# Nanobody substitutions at a hydrophobic helix face with a charged rim

## The site and the starting contacts

A nanobody that binds this site must solve two chemical problems at once. The middle of the site is a greasy helix surface, which calls for close-fitting nonpolar side chains, while its edge carries acidic and basic groups that reward only a partner of opposite charge. The target is the phosphoenolpyruvate–glycerone phosphotransferase of Caldanaerobius, possibly one domain of it. Every structure and binding effect described here is a computed prediction, not a measurement.

Target sequence: MVNIVLVSHSKKMAEGLQDLLYDMVKDSVRVVAVGGLEGDSLGTDAGRILNAIEEVYTDDGVVVITDLGSAVVSAQMAINMIEDEKKRNNVRIADCPFLEGAVAAVLEASIRGKIEDVLNAAQQARDYGKIV

Starting nanobody sequence: QVQLVESGGGLVQPGGRLRLSCAASGFTGGILMMQWYRQSPGTERELVAAIIIQSGNTDYGDSVKGRFTISRDNAKTTVYLEMNSLKPEDTATYYCSAYEGVEKYWGRGTQVTVSS

Structure prediction before any mutation:
Amino acid sequence: MVNIVLVSHSKKMAEGLQDLLYDMVKDSVRVVAVGGLEGDSLGTDAGRILNAIEEVYTDDGVVVITDLGSAVVSAQMAINMIEDEKKRNNVRIADCPFLEGAVAAVLEASIRGKIEDVLNAAQQARDYGKIV
Amino acid sequence: QVQLVESGGGLVQPGGRLRLSCAASGFTGGILMMQWYRQSPGTERELVAAIIIQSGNTDYGDSVKGRFTISRDNAKTTVYLEMNSLKPEDTATYYCSAYEGVEKYWGRGTQVTVSS
């Protein structure tokens, strides 16, 4: 099962999205929220992201989804800290909107999608309009 | 308004076949996933099959894998459940559901009865 790590500068934002995804798929996909620094200040921390990745890692891989492009730096640093090369290559950052990408990713993962399927689903969320 | 309308249910003998349809209408956003569930009296709803609308990727409950097939039409507004090698244990009300974003919608269901 591909699992998901949510990274936001805001702890509350990451946890709010985690709650929304849990309501959709329950325990069928593990989703871990990472956000903020010590004392709930805003920011991202590569060490916390690494811990979250290790917590949910399986050989099916992990997809990391970030709120803003600056969080990608922290997420990539966390990935670079993984010693095992096979594991490191099996942790991927999706280039997608935070909310819409996470929704699409979790649905694909919930049907046992492979990491490339989950990444593609997340990235396709770039094309979703909200005005109907 | 949003509607999911199931059809194709009925009475069939063990070993028989049925094809269920679920027509979606009134959706203004994109449908991400459609699913079939079933429920027998006194039990919880059980996931039968799912399809990701954009990719066409599918998954099945263990009890129906190899016997049932979910598919979609070219317009991506209707999904089907081809049910083969039907067993008395498949007797249930079958419900269609759809995710539009995070919101999950349900049809009213169609009855499938497998009995000799």

On the target, Met24, Val103, Ala104 and Leu107 form the nonpolar middle, with Tyr128 and Ile111 beside it. Glu108, Asp117 and Arg112 supply charge. In the starting model, the nanobody's Leu32 (CDR1), Ile52 (CDR2) and Tyr99 (CDR3) all pack against Leu107. Asn57 hydrogen-bonds to Glu108, and Asp59 forms a salt bridge with Arg112. Nanobody Lys65 lies near Arg112, a pairing of like charges.

## CDR2 beside Arg112

Round 1 tests Thr58→Met/Asp59→Val, two neighbours in CDR2. The pair scores far below the current lead, which is still the starting design. Asp59 rests on Ile111 and pairs with Arg112; Val59 keeps the first contact and loses the salt bridge. Residue 58 only grazes Ile111 before and after. The lost charge pairing is the likelier cause, though the two substitutions are not separated.

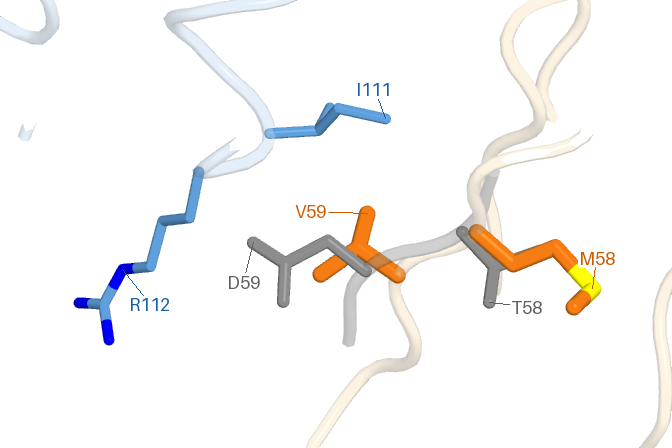
Close-up of Thr58→Met/Asp59→Val near target Ile111 and Arg112, with the old side chains gray, the new ones orange and the target blue. Dashes in these pictures mark polar contacts in a single prediction; the text follows the consensus of the predictions, so the two can differ.

## CDR1, CDR2 and CDR3 around Leu107

Round 2 combines Leu32→Trp in CDR1 with Tyr99→Glu in CDR3. The predicted effect is strongly negative, and the current lead stays. Leu32 had covered Leu107 and Tyr128; Tyr99 had covered Met24 and Leu107 and hydrogen-bonded to the backbone of Met24. The model gives no reliable placement for either replacement. A negative charge at 99 probably suits this nonpolar surface poorly, but Trp32 may share the blame.

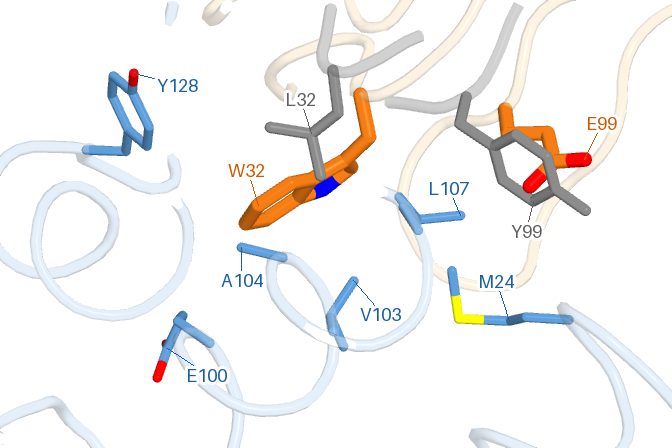
Close-up of Leu32→Trp/Tyr99→Glu, with target Met24, Val103, Leu107 and Tyr128 among the residues drawn.

Round 3 pairs Leu32→His in CDR1 with Gly101→Trp in CDR3. This variant scores level with the current lead, which is retained. His32 makes only light contact with Leu107 and Tyr128, where Leu32 had packed firmly. Trp101 replaces glycine's slight contacts with broader ones to Glu100, Val103 and Tyr128. The aromatic surface gained at 101 may offset what is lost at 32.

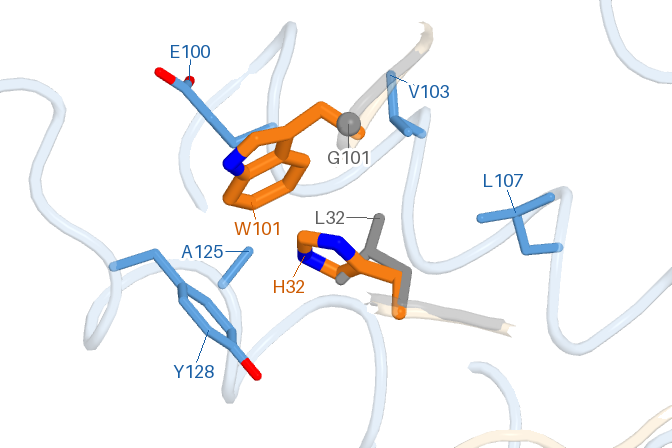
Close-up of Leu32→His/Gly101→Trp, with target Glu100, Val103, Leu107 and Tyr128 among the residues drawn.

Round 4 brings in Thr28→Tyr in CDR1 and Ile52→Lys in CDR2. It scores far below the current lead, so neither change is kept. Thr28 had sat against Val132, and Ile52 against Leu107, Glu108 and Ile111. Neither new side chain is placed with confidence. Lysine at 52 probably sets a charge against a largely nonpolar patch, although the contribution of Tyr28 remains unknown.

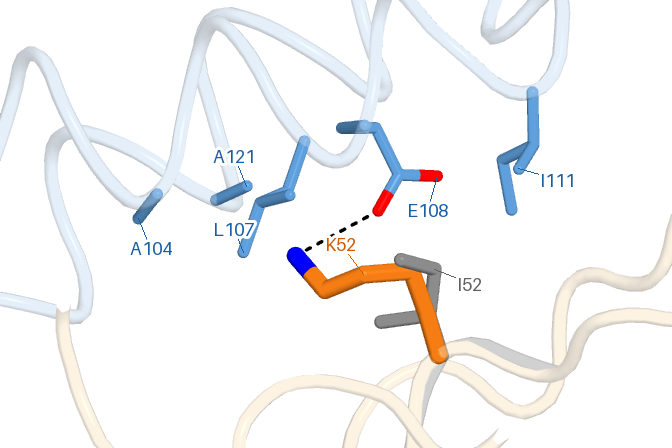
Close-up of Ile52→Lys, with target Leu107, Glu108 and Ile111 among the residues drawn.

## CDR2 along Glu108 and Ile111

Round 5 makes one substitution, Gln54→Asn in CDR2. The predicted effect is neutral, and the current lead remains the starting design. Gln54 had lightly touched Gln124, whereas Asn54 forms a hydrogen bond to Tyr128. The contacts do not show why this new bond brings no benefit.

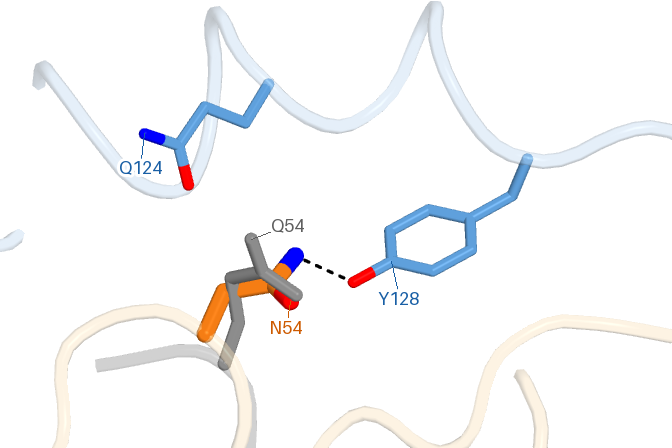
Close-up of Gln54→Asn near target Gln124 and Tyr128.

Round 6 changes another CDR2 residue, Asn57→Arg. It scores above the starting design and becomes the current lead. Asn57 had a single hydrogen bond to Glu108. Arg57 forms salt bridges with Glu108 and Asp117, packs on both and on Ile111, and hydrogen-bonds to the backbone of Glu108 and Ile111. Nearby, Met33 and Ala50 now reach Ile111, and the backbone of Tyr60 hydrogen-bonds to Arg112, while Ile52 loses Leu107. A positive charge between two acids is the probable source of the gain.

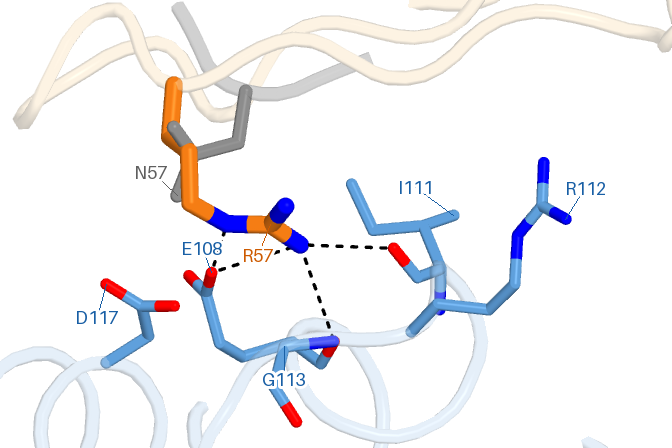
Close-up of Asn57→Arg, with target Glu108, Ile111 and Asp117 among the residues drawn.

Round 7 introduces Met33→Leu/Ile52→Leu, in CDR1 and CDR2. The predicted effect is strongly negative, and the Arg57 design stays in front. Leu33 still packs on Leu107 and Ile111. Leu52 keeps Glu108 and Ile111 and adds Leu107, while Val102 in CDR3 loses Val103. Such small shifts do not account for so large a drop.

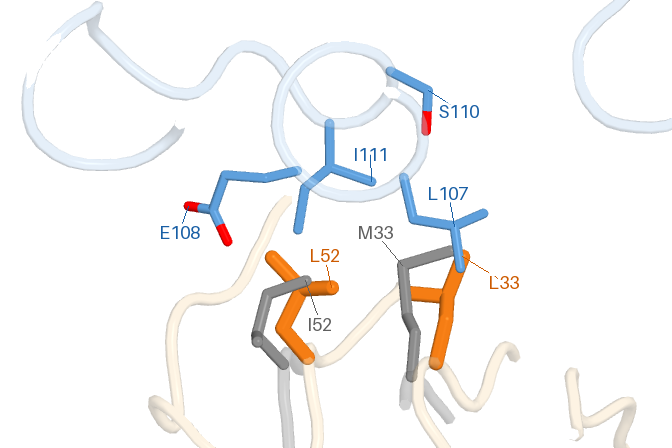
Close-up of Met33→Leu/Ile52→Leu, with target Leu107, Glu108 and Ile111 among the residues drawn.

## CDR3 on Met24 and CDR2 on the acids

Round 8 turns to CDR3 with Tyr99→Phe/Val102→Leu. The pair scores below the current lead, which is unchanged. Phe99 still packs on Met24 and Leu107 but gives up tyrosine's hydrogen bond to the backbone of Met24. Leu102 touches the same residues as Val102: Leu20, Met24 and Val103. Losing the polar bond without adding contacts is a reasonable explanation, but the role of Leu102 is not isolated.

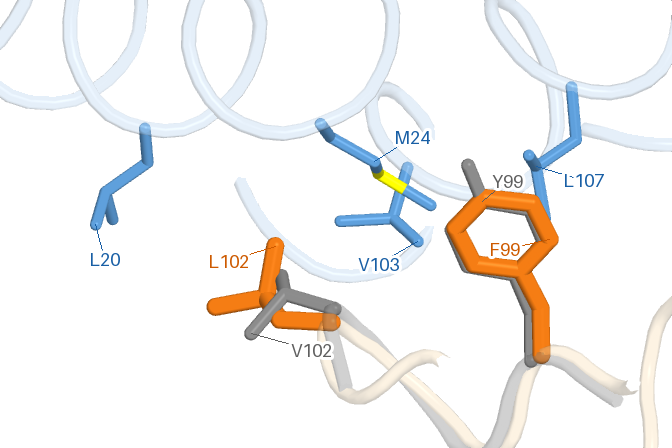
Close-up of Tyr99→Phe/Val102→Leu near target Leu20, Met24, Val103 and Leu107.

Round 9 returns to CDR2 with Arg57→Gly alone. It scores far below the current lead, so Arg57 is kept. Gly57 merely grazes Ile111, and both salt bridges disappear. Met33 and Ala50 also lose Ile111. In partial compensation, Ile52 regains Leu107 and Ser55 hydrogen-bonds to Glu108. Because nothing else is substituted, the predicted loss belongs to this position, most likely through its missing charge.

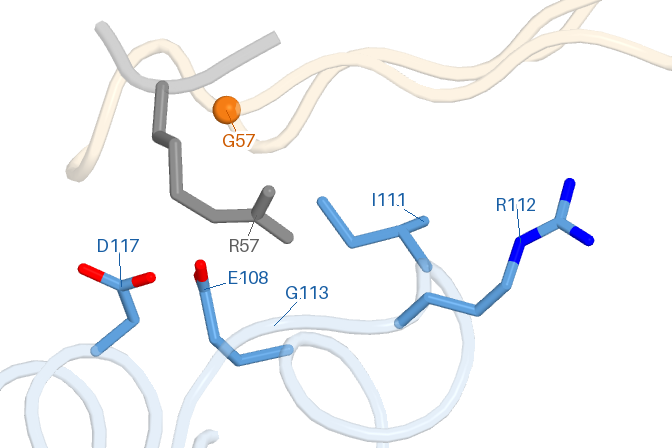
Close-up of Arg57→Gly, with target Glu108, Ile111 and Asp117 among the residues drawn.

Round 10 joins Ile52→Met and Gln54→Glu, both in CDR2. The predicted effect is positive, and the pair is carried forward in a new current lead. Met52 packs on Leu107 as well as on Glu108 and Ile111. Glu54 makes the same light contacts with Gln124 and Tyr128 as Gln54 did. The restored Leu107 contact may help, but Leu52 made it too in round 7, so it cannot be the whole explanation. The two substitutions are not tested apart.

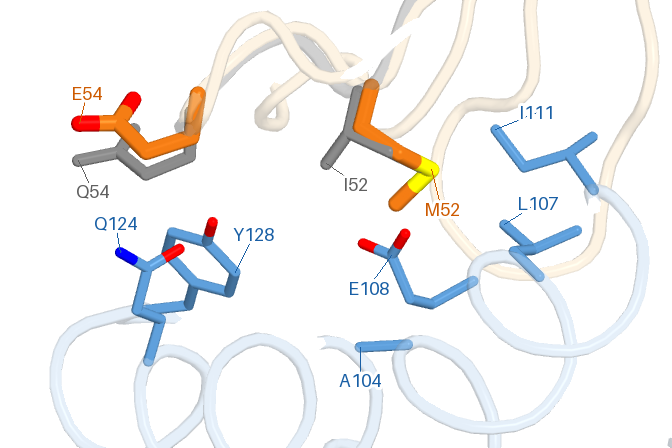
Close-up of Ile52→Met/Gln54→Glu, with target Leu107, Glu108, Ile111 and Tyr128 among the residues drawn.

Round 11 combines Arg57→Tyr in CDR2 with Tyr99→Glu in CDR3. It scores far below the current lead, which holds. Neither new side chain has a trustworthy modelled position. Tyrosine cannot replace arginine's positive charge beside Glu108 and Asp117, and Glu99 again brings a negative charge to the Met24 and Leu107 surface. Either change could plausibly do harm, and their shares cannot be divided.

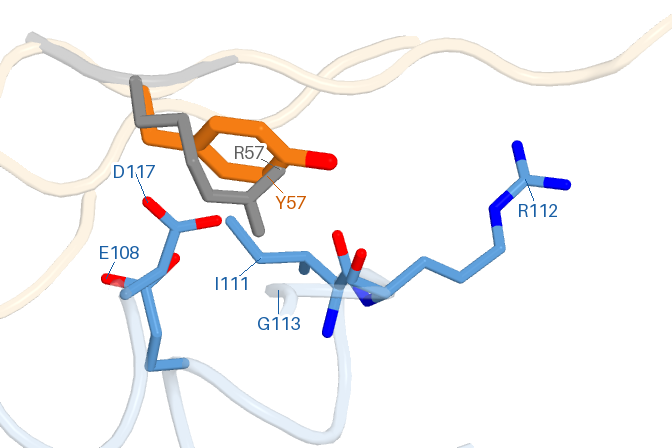
Close-up of Arg57→Tyr laid onto the earlier design's pose, with target Glu108, Ile111 and Asp117 among the residues drawn.

## CDR1 on Leu107 and Tyr128, with CDR3 alongside

Round 12 makes Leu32→Met in CDR1 and Tyr99→Trp in CDR3. This variant scores above the current lead and replaces it. Met32 keeps Leu107 and Tyr128 and adds Val103 and Ala104. Trp99 still packs on Met24 and Leu107, though it loses tyrosine's hydrogen bond to the Met24 backbone. Arg57 also loses its hydrogen bond to the backbone of Glu108. Greater nonpolar coverage probably outweighs these polar losses, with the credit shared between the two changes.

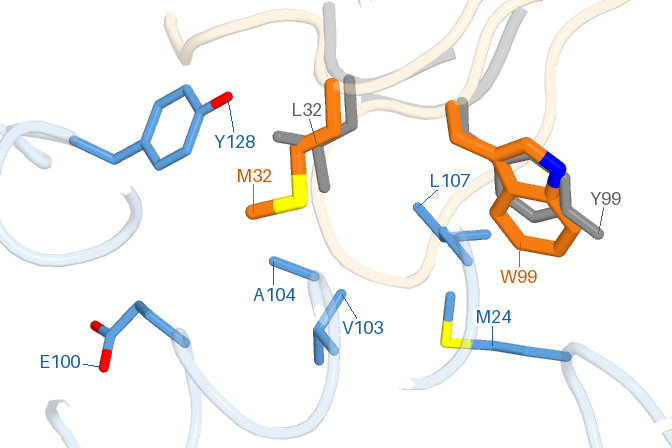
Close-up of Leu32→Met/Tyr99→Trp, with target Met24, Val103, Ala104, Leu107 and Tyr128 among the residues drawn.

Round 13 tests Gly30→Thr in CDR1 with Gly101→Asn in CDR3. The predicted effect is negligible, and the current lead stays. Thr30 packs on Tyr128, which Gly30 had only brushed. Asn101 keeps glycine's slight contacts with Met24, Val103 and Leu107. The extra contact at 30 brings no visible advantage.

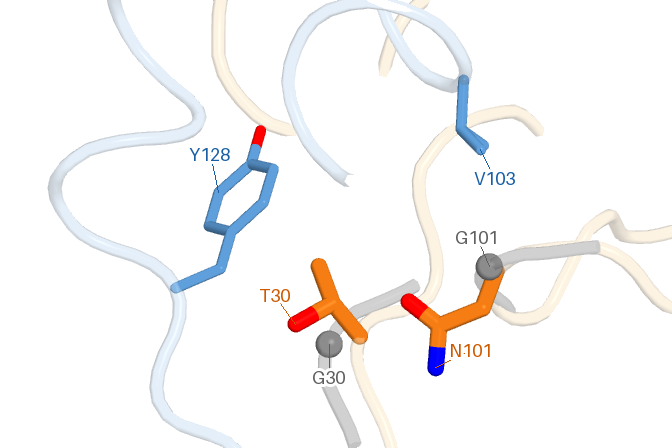
Close-up of Gly30→Thr/Gly101→Asn near target Val103 and Tyr128.

Round 14 makes the single CDR1 substitution Thr28→Val. It scores on a par with the current lead and is not adopted. Val28 packs on Val132, where Thr28 had made only slight contact. This nonpolar match appears to matter little at the edge of the interface.

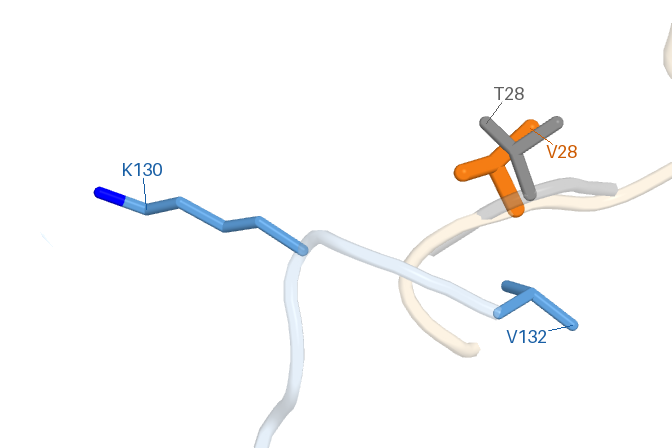
Close-up of Thr28→Val near target Lys130 and Val132.

Round 15 pairs Met32→Leu in CDR1 with Val102→Pro in CDR3. The result is again level, and the current lead is kept. Leu32 loses Val103 but holds Ala104, Leu107 and Tyr128. Pro102 adds Leu20 to the existing Met24 contact. Elsewhere, Asp62 loses its salt bridge with Arg112. These modest gains and losses may roughly cancel.

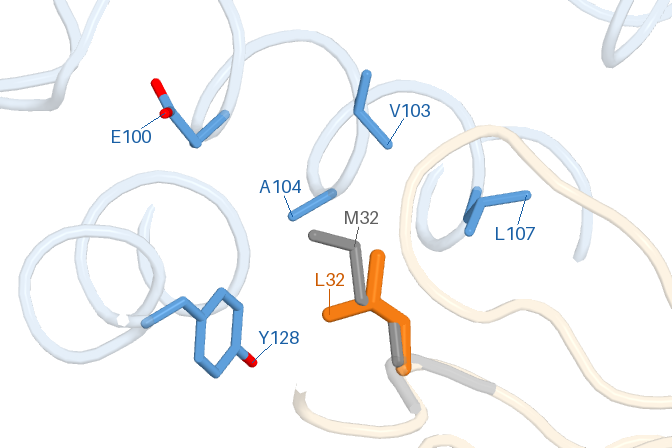
Close-up of Met32→Leu, with target Val103, Ala104, Leu107 and Tyr128 among the residues drawn.

Round 16 places Thr28→Val and Met32→Tyr together in CDR1. It neither gains nor loses appreciably against the current lead, which is unchanged. Val28 lightly touches Lys130 and Val132. Tyr32 packs on the same four residues as Met32: Val103, Ala104, Leu107 and Tyr128. That shared coverage fits the level result.

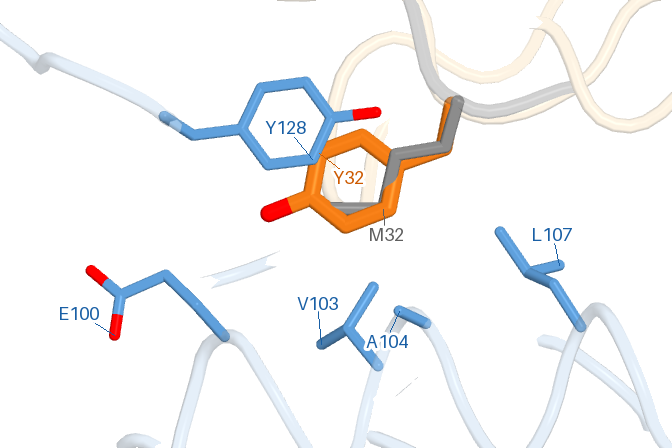
Close-up of Met32→Tyr, with target Val103, Ala104, Leu107 and Tyr128 among the residues drawn.

The best design overall is therefore the one from round 12, carrying Leu32→Met, Ile52→Met, Gln54→Glu, Asn57→Arg and Tyr99→Trp. It scores far above the starting design, and its modelled interface is confident.

Final nanobody sequence: QVQLVESGGGLVQPGGRLRLSCAASGFTGGIMMMQWYRQSPGTERELVAAIMIESGRTDYGDSVKGRFTISRDNAKTTVYLEMNSLKPEDTATYYCSAWEGVEKYWGRGTQVTVSS

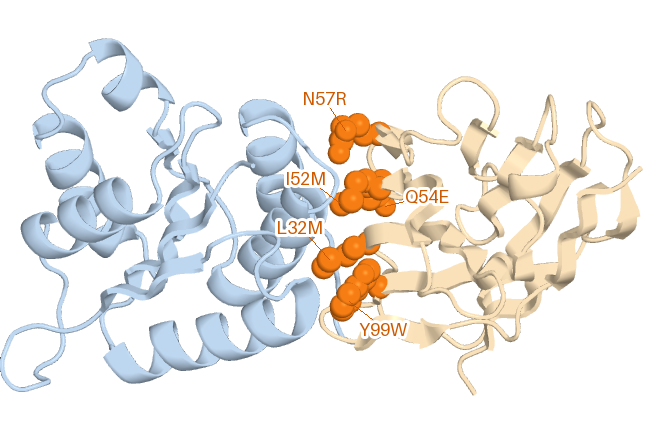
The whole final complex, with the target pale blue, the nanobody pale orange and the side chains that differ from the start shown as orange spheres.

## What this target wants from a binder

The predictions favor a nonpolar centre framed by well-placed charges. The clearest lesson is at position 57, where arginine beside Glu108 and Asp117 outscores both asparagine and glycine in single substitutions. At 59, aspartate is worth keeping opposite Arg112, although its replacement was tested only alongside a change at 58.

Position 99 favors a large aromatic side chain over Met24 and Leu107. Tryptophan appears in the best design, phenylalanine in a weaker one, and glutamate in two that fall far behind, each time with a partner substitution. Position 52 suits methionine against Leu107 and Ile111; lysine there is best avoided, and leucine is doubtful, since both failed in pairs. Methionine at 33 is the safer choice for the same reason.

Position 32 is more forgiving: methionine, leucine and tyrosine all cover Leu107 and Tyr128 with similar predicted results. Positions 28, 30 and 101 offer little predicted return for added contacts. Overall, the predictions favor matching charge at the rim and nonpolar coverage at the centre, and they warn that an extra contact does not by itself promise stronger binding.